Scientist: How does a small protein grip a surface made largely of loops, where exposed backbone and charged side chains lie beside small nonpolar patches? The target is a HIT domain-containing protein from Brevundimonas, and the design is a 68-residue minibinder.

Target sequence: MSGSPSPADWPDAVFRPDPAFEAGSTAAVDWPLCQVRLQRDARFAWLILIPRRPGLVEIEDLTPVERVMLTEETVRAGRVVRAVAQGWGRPIDKLNVAALGNVTRQLHLHVVGRRPDDGLWPDPVWGRGAAVLPAAPLLEQALAVVRAG

Starting binder: MKTKFEEIVEEIKELKKQGKPTYKFRNSDSDLFTEEGAKLVRKAAAEVGLKAEYVNGDPTYWELKRIK

Computed backbone of the complex, before any changes:
Amino acid sequence: MSGSPSPADWPDAVFRPDPAFEAGSTAAVDWPLCQVRLQRDARFAWLILIPRRPGLVEIEDLTPVERVMLTEETVRAGRVVRAVAQGWGRPIDKLNVAALGNVTRQLHLHVVGRRPDDGLWPDPVWGRGAAVLPAAPLLEQALAVVRAG
Amino acid sequence: MKTKFEEIVEEIKELKKQGKPTYKFRNSDSDLFTEEGAKLVRKAAAEVGLKAEYVNGDPTYWELKRIK
């Protein structure tokens, strides 16, 4: 069937970040594709990228061009994560990139800077350990780096 | 009209009735997941004999446990 879906099948055409993202992160900047958020956890330099298209759940829901854009913005996010961590005096050893979210179904990618001394190495960080809320100056310093990136 | 603190205490009391070793406190108010909000949540949990730990889960939540 090559026709358009019926009006009843169309989701809301406006991009809206899932409210659940506010619990753990702060919106920092919009890139050409993604809203970029900083996770509020002082243990890690950690960005969340949310492609600004309505109705996305999986990477396969993006067009091929959008998947290329997402990959390029993931590379950019890695540089920004390294810059955030450098500003904290904790240079990154390795990046972890993952599209994880069983309950928060809206498509998003995590980009996390890892160090052998980060407290959870070599294990994944999602849902593990007591997160450390950053003090406001630390948070604002990191947000400024993300916004400049 | 209840204060924000009183509302949180009541929510945590309801969770505590489940009789579990730990509880996941998920609240849609994003202000509870800032430095200032964390003070409020910790104080509210302590009011009912629990401590609160901030966990980056899906979604992020407060894990509440008995102080002992």

Colleague: It has to cover nonpolar surface while giving partners to the polar groups it hides from water. Every structure I describe, and every gain, loss or lack of change in binding, is a computational estimate rather than a measurement.

Scientist: Take the starting design as the parent. What does D58E, in a binder loop, do?

Colleague: Predicted binding is reduced. Binder D58 lies against target G101, V103 and T104, hydrogen bonding to the backbone from N102 to T104 and to the T104 side chain. The variant has no reliable pose, but glutamate keeps the charge, so I infer that its extra methylene spoils the fit.

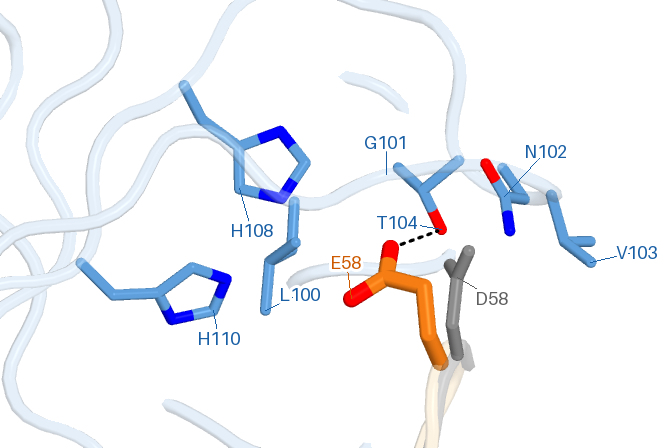
D58E, with the old side chain gray, the new one orange, and target residues L100 to T104, H108 and H110 blue. Here and below, any dashes link polar atoms that lie close in one sampled model; some don't hold up in repeat predictions, and the text doesn't count them.

Scientist: And S30V/Y54R, in a loop and the second strand?

Colleague: That pair is predicted to weaken binding. In the parent, S30 touches target E22, while Y54 rests on target A131 and L133 and hydrogen bonds to the backbones of A23 and A131. The new contacts are uncertain. Replacing an aromatic ring with a charged chain may suit that nonpolar patch poorly, but either mutation could be responsible.

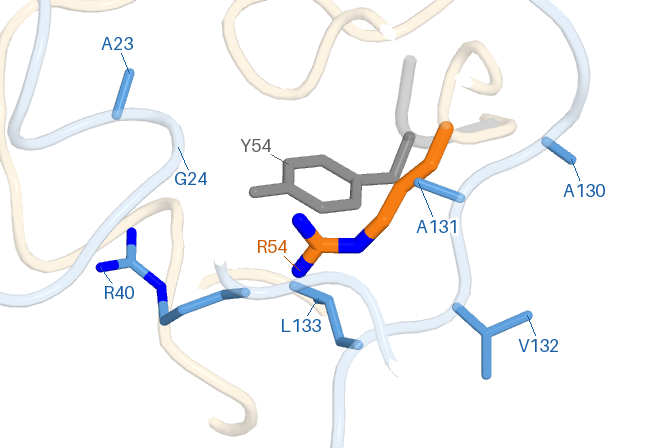
Y54R, overlaid on the parent's pose, near target A23, R40, A131 and L133.

Scientist: What about reversing a charge on that strand with E53K?

Colleague: Predicted binding is essentially unchanged, so the parent stays. Lysine leans on target A130 as glutamate does, suggesting that charge matters little here. Binder Y54 also switches a hydrogen bond from the backbone of target A23 to that of R40.

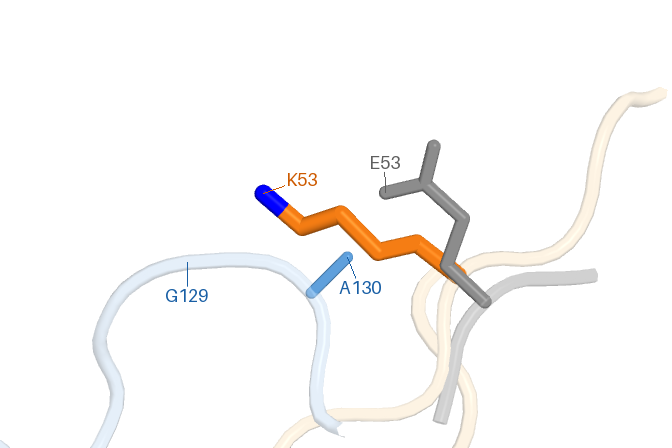
E53K beside target G129 and A130.

Scientist: How does E35L/N56Y fare, changing the second helix and a loop?

Colleague: It is expected to be a weaker binder. Binder E35 only grazes target L133, A135 and A136. N56 is more enclosed, touching target W46 and hydrogen bonding to Q39, D41 and, backbone to backbone, G127. Tyrosine might crowd that space, though the variant cannot be placed reliably and the pair alone doesn't separate the causes.

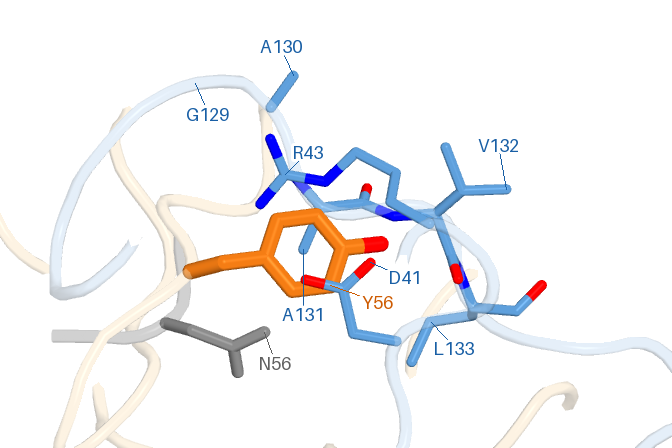
N56Y, overlaid on the parent's pose, with target D41, R43 and G129 to L133.

Scientist: Does shortening a side chain with E53D matter?

Colleague: Predicted binding stays about level. Aspartate still reaches target A130, so that contact apparently doesn't need glutamate's length.

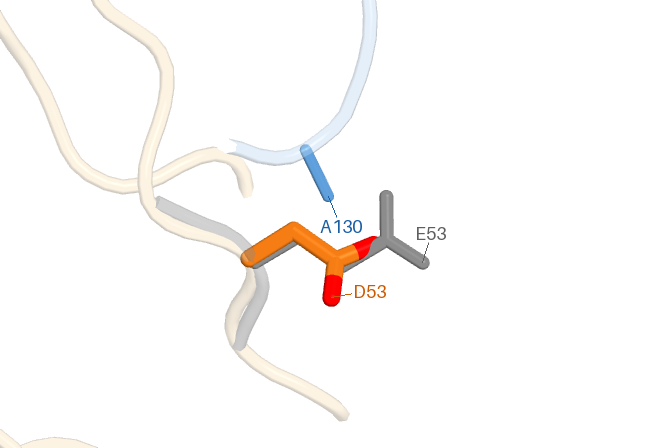
E53D next to target A130.

Scientist: And removing the charge with E53L?

Colleague: Again, predicted binding is about the same. Leucine also meets target A130. With acidic, basic and nonpolar residues faring alike, the position looks permissive, and the parent keeps E53.

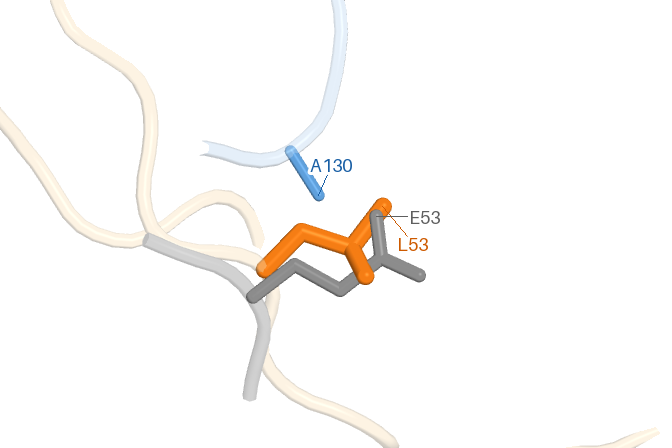
E53L next to target A130.

Scientist: What happens with A38E/D58E?

Colleague: Predicted binding is reduced. Binder A38, in the second helix, only brushes target L133, whereas D58 bonds to the target's N102 to T104 loop. No dependable pose emerges. D58E alone is already unfavorable and could account for this, leaving the effect of A38E unknown.

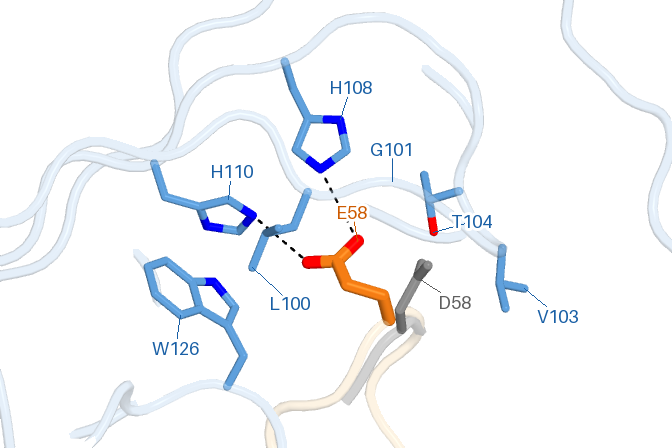
D58E among target L100, G101, V103, T104, H108, H110 and W126.

Scientist: What does the loop mutation S30D do?

Colleague: It leaves predicted binding about unchanged and isn't kept. Aspartate retains serine's contact with target E22 but brings like charges together, while binder E35 gains contact with target A135. Water may screen the repulsion, or the effects may offset each other.

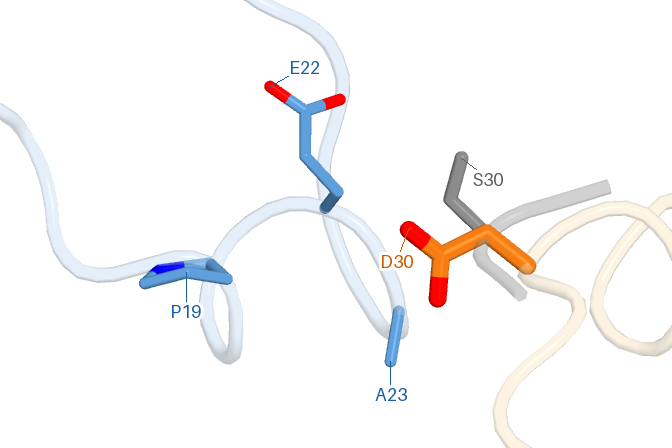
S30D near target P19, E22 and A23.

Scientist: And E35L by itself?

Colleague: No real change in binding is predicted. Leucine settles against target L133, P134 and A135, a stretch glutamate hardly reaches, yet the added contact brings no evident benefit, and E35 stays. This points to N56Y as the likely liability in E35L/N56Y.

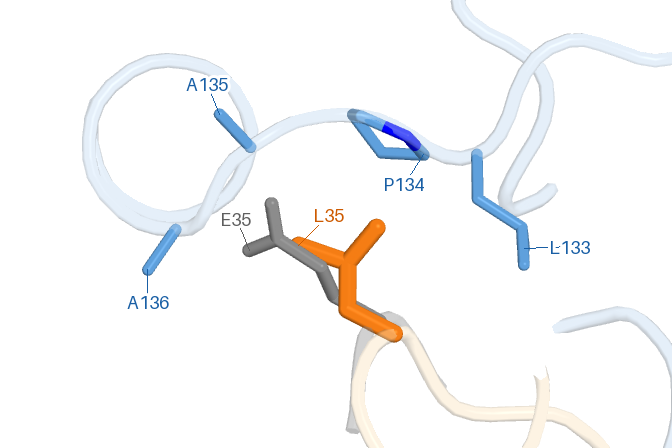
E35L alongside target L133 to A136.

Scientist: What about G57A/T60G, both in one binder loop?

Colleague: Predicted binding is improved, and this becomes the parent. T60 rests on target A23 and G24, whereas G60 makes a backbone-to-backbone hydrogen bond with A23. A57, like glycine, only skims target G127. Removing threonine's branched side chain may let the loop settle differently, but neither mutation is isolated.

Elsewhere, binder F33 gains contact with target G24 and binder E35 with A135, and Y54 moves its hydrogen bond from the target backbone at A23 to R40. Binder N56 and D58 lose their packing against Q39 and G101, respectively.

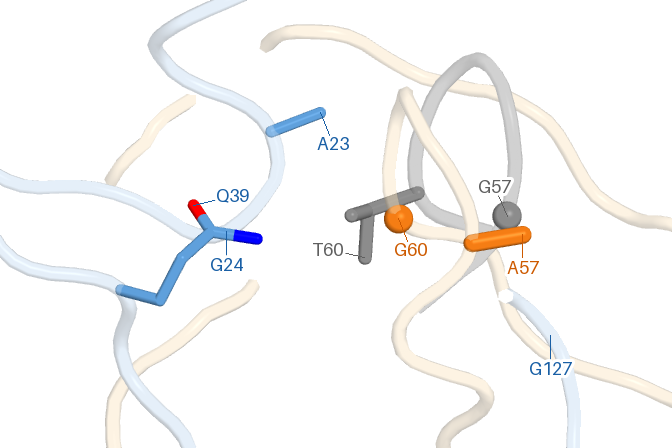
G57A/T60G with target A23, G24, Q39 and G127.

Scientist: On that parent, what does E35M do?

Colleague: It is expected to be a much weaker binder. The parent's E35 touches target A135, and the variant has no trustworthy pose. The contacts don't explain so large a loss, especially as leucine is tolerated in the earlier parent.

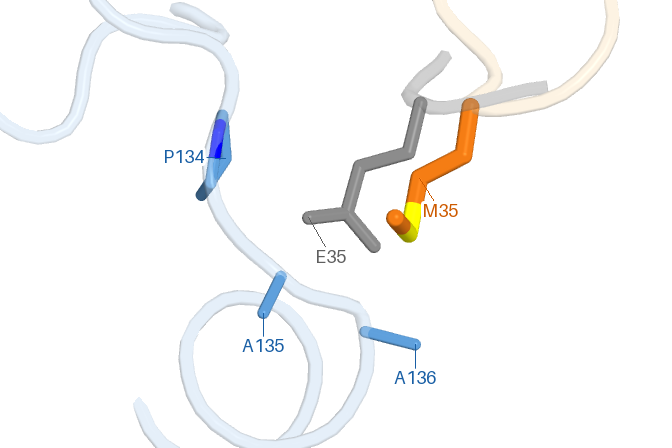
E35M, overlaid on the parent's pose, beside target P134, A135 and A136.

Scientist: And F33H/E35D?

Colleague: Predicted binding is greatly reduced. Binder F33, in a loop, covers target A23 and G24 while its backbone hydrogen bonds to R40. The smaller, more polar histidine may cover that patch poorly, and aspartate may disturb the helix or its contact with target A135. With the pose unresolved, both remain guesses.

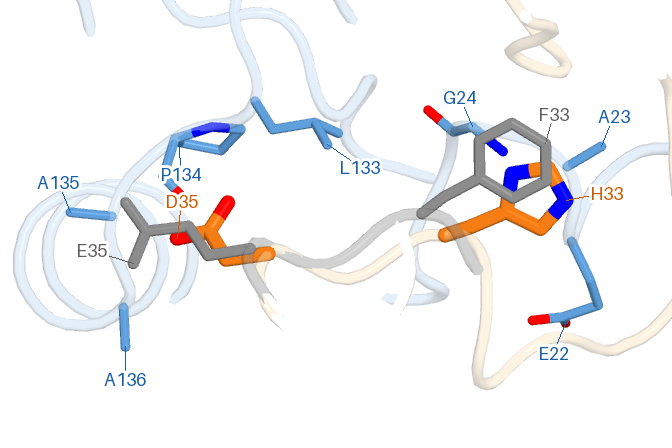
F33H/E35D, overlaid on the parent's pose, with target E22 to G24 and L133 to A136.

Scientist: What comes of N56A?

Colleague: It is predicted to strengthen binding and is carried forward. Alanine gives up asparagine's hydrogen bonds to target Q39 and D41, but still nestles against D41 and W46 and keeps the backbone bond to G127. Binder Y54 also gains contact with target R40. Burying an amide costs its bonds to water, so perhaps asparagine's interface bonds don't repay that cost, and a methyl group fits more easily.

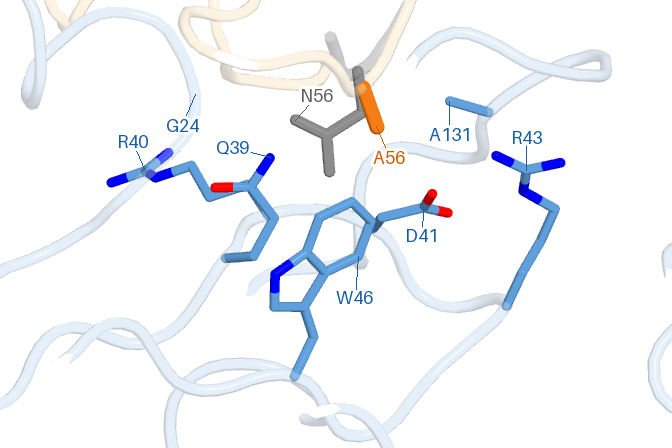
N56A among target Q39, R40, D41 and W46.

Scientist: How about F33Q/E53D?

Colleague: This variant is expected to bind far more weakly, and its placement is uncertain. Binder E53 now scarcely reaches target A130, and E53D alone is neutral in the starting design. Suspicion therefore falls on F33Q, which replaces the ring over target A23 and G24 with a flexible polar chain.

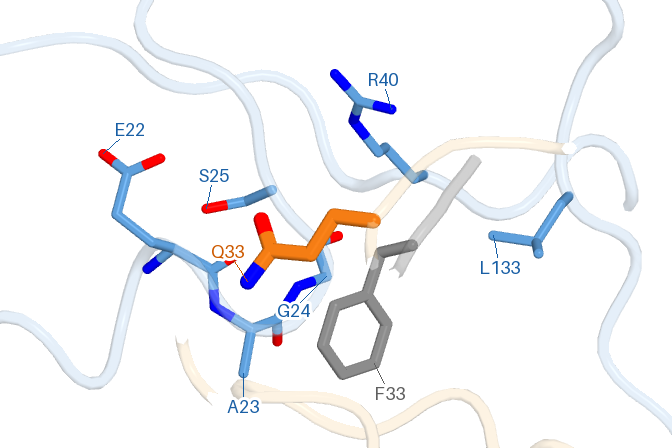
F33Q, overlaid on the parent's pose, near target A23, G24, R40 and L133.

Scientist: What do the loop mutations S28N/F33Y do?

Colleague: Predicted binding is improved, making this the parent. Binder S28 only skirts target P19, A20, E22 and A23, whereas N28 sits against P19 and A20. Y33 preserves phenylalanine's contacts with target A23 and G24 and its backbone bond to R40, while binder Y54 loses its packing against R40. Asparagine's longer reach may help, but the credit belongs to the pair.

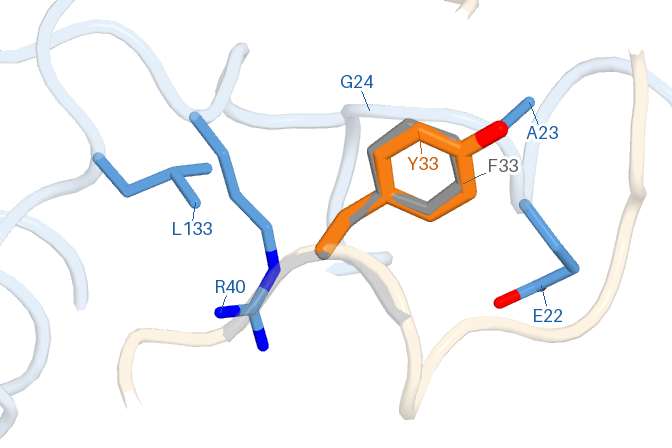
F33Y with target E22, A23, G24, R40 and L133.

Scientist: And adding a side chain with G60S?

Colleague: That is expected to give a stronger binder, and it is kept. Glycine's backbone bond to target A23 gives way to a hydrogen bond from serine to target Q39, a former partner of binder N56. Serine plausibly supplies a polar partner without the bulk of the original threonine.

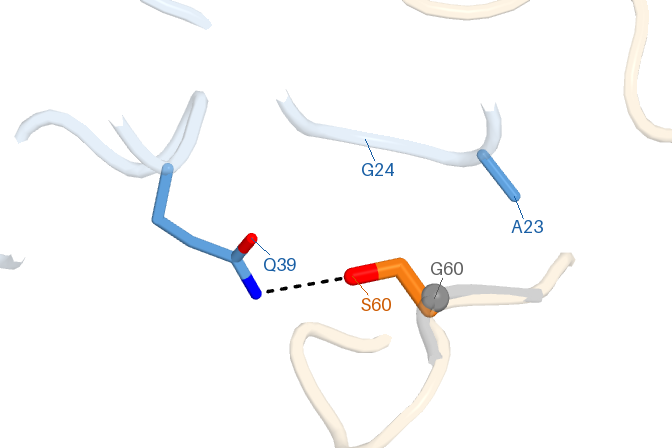
G60S near target A23, G24 and Q39.

Scientist: What is the result of Y33W/Y54S?

Colleague: Predicted binding is sharply reduced. The parent's Y54 lies across target R40, A131, V132 and L133 and hydrogen bonds to the R40 backbone. Serine is probably too short to do the same, and tryptophan may be too large for Y33's place over target A23 and G24. No reliable pose is available, and the effects can't be separated.

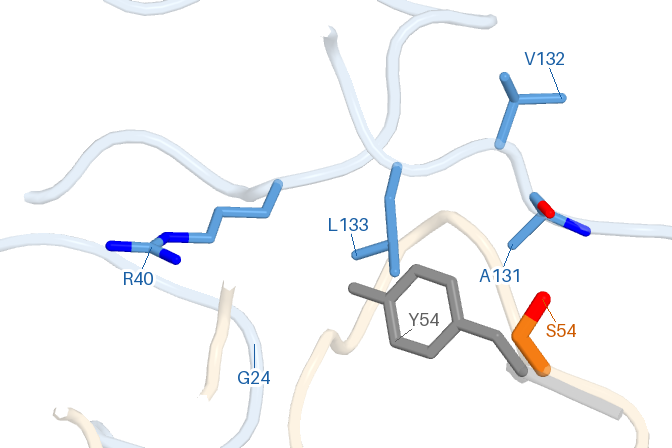
Y54S, overlaid on the parent's pose, with target G24, R40 and A131 to L133.

Scientist: And P21K/E35Q?

Colleague: Predicted binding is effectively unchanged, so neither is adopted. Binder position 21, in a loop, has no lasting target contact with either residue. Q35 keeps the contact with target A135, adds P134 and hydrogen bonds to the L133 backbone. As with leucine, extra contact here brings no clear gain.

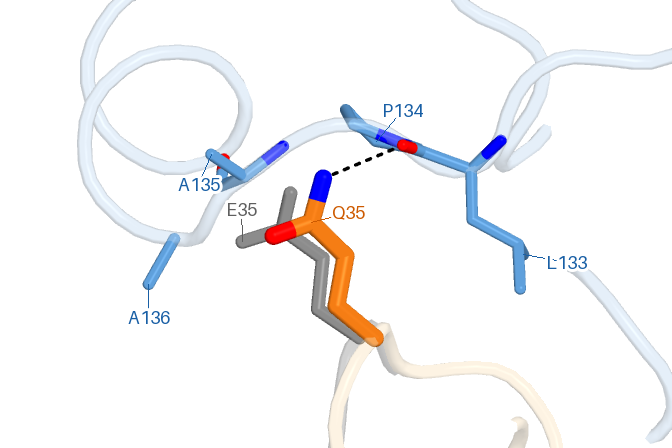
E35Q alongside target L133 to A136.

Scientist: What about K65R, in the third strand?

Colleague: It is predicted to leave binding much as it is, and K65 stays. Both residues are positively charged, and neither engages the target consistently.

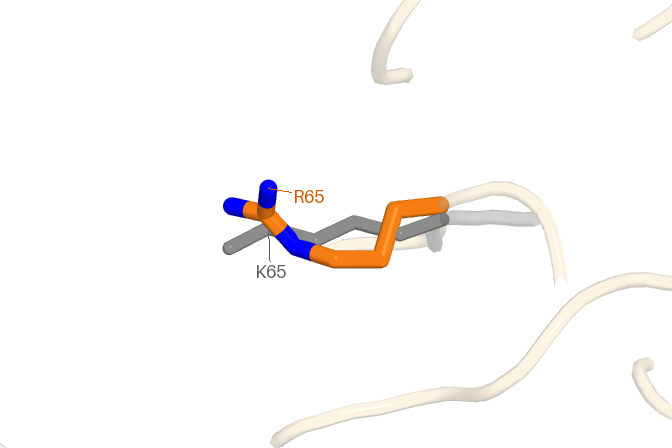
K65R, with no target residue near enough to be drawn.

Scientist: Which design comes out best overall?

Colleague: The one carrying S28N/F33Y/N56A/G57A/T60S relative to the start. Its predicted binding is greatly improved, and its interface is modelled with confidence.

Final binder: MKTKFEEIVEEIKELKKQGKPTYKFRNNDSDLYTEEGAKLVRKAAAEVGLKAEYVAADPSYWELKRIK

Some contacts have shifted along the way. Binder D58 now lies against target L100 and H110 and hydrogen bonds to H108, H110 and the G101 backbone. The backbone of binder A57 bonds to target Q39. Binder V55 touches target G127, P59 meets A20 and V103, and W62 rests on L133.

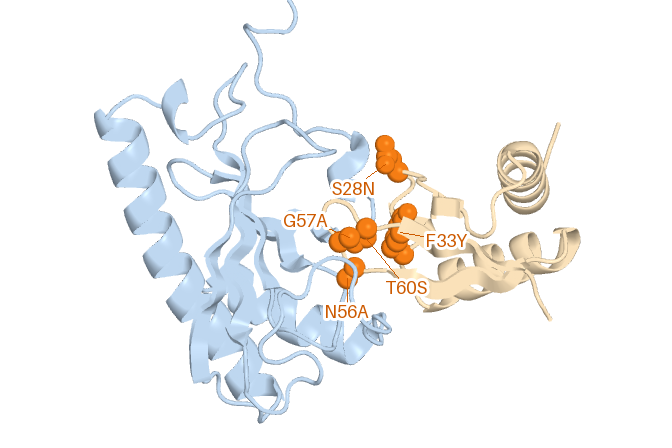
The final complex, with the target pale blue, the binder pale orange and side chains that differ from the start as orange spheres.

Scientist: So what does this target want from a binder?

Colleague: The predictions favor phenylalanine or tyrosine at binder position 33, over target A23 and G24, and tyrosine at 54, against target R40 and A131 to L133, though that evidence comes from paired mutations. In the binder loop that follows, they favor a small alanine at 56, aspartate at 58 and serine at 60 to partner target Q39. Binder N28 and A57 each belong to a favorable pair, while position 53 accepts varied chemistry.

They disfavor lengthening D58 to glutamate and placing methionine at 35, although leucine and glutamine are tolerated there. They also argue, less directly, against a bulky residue at 56, glutamine or histidine at 33, and giving up the ring at 54.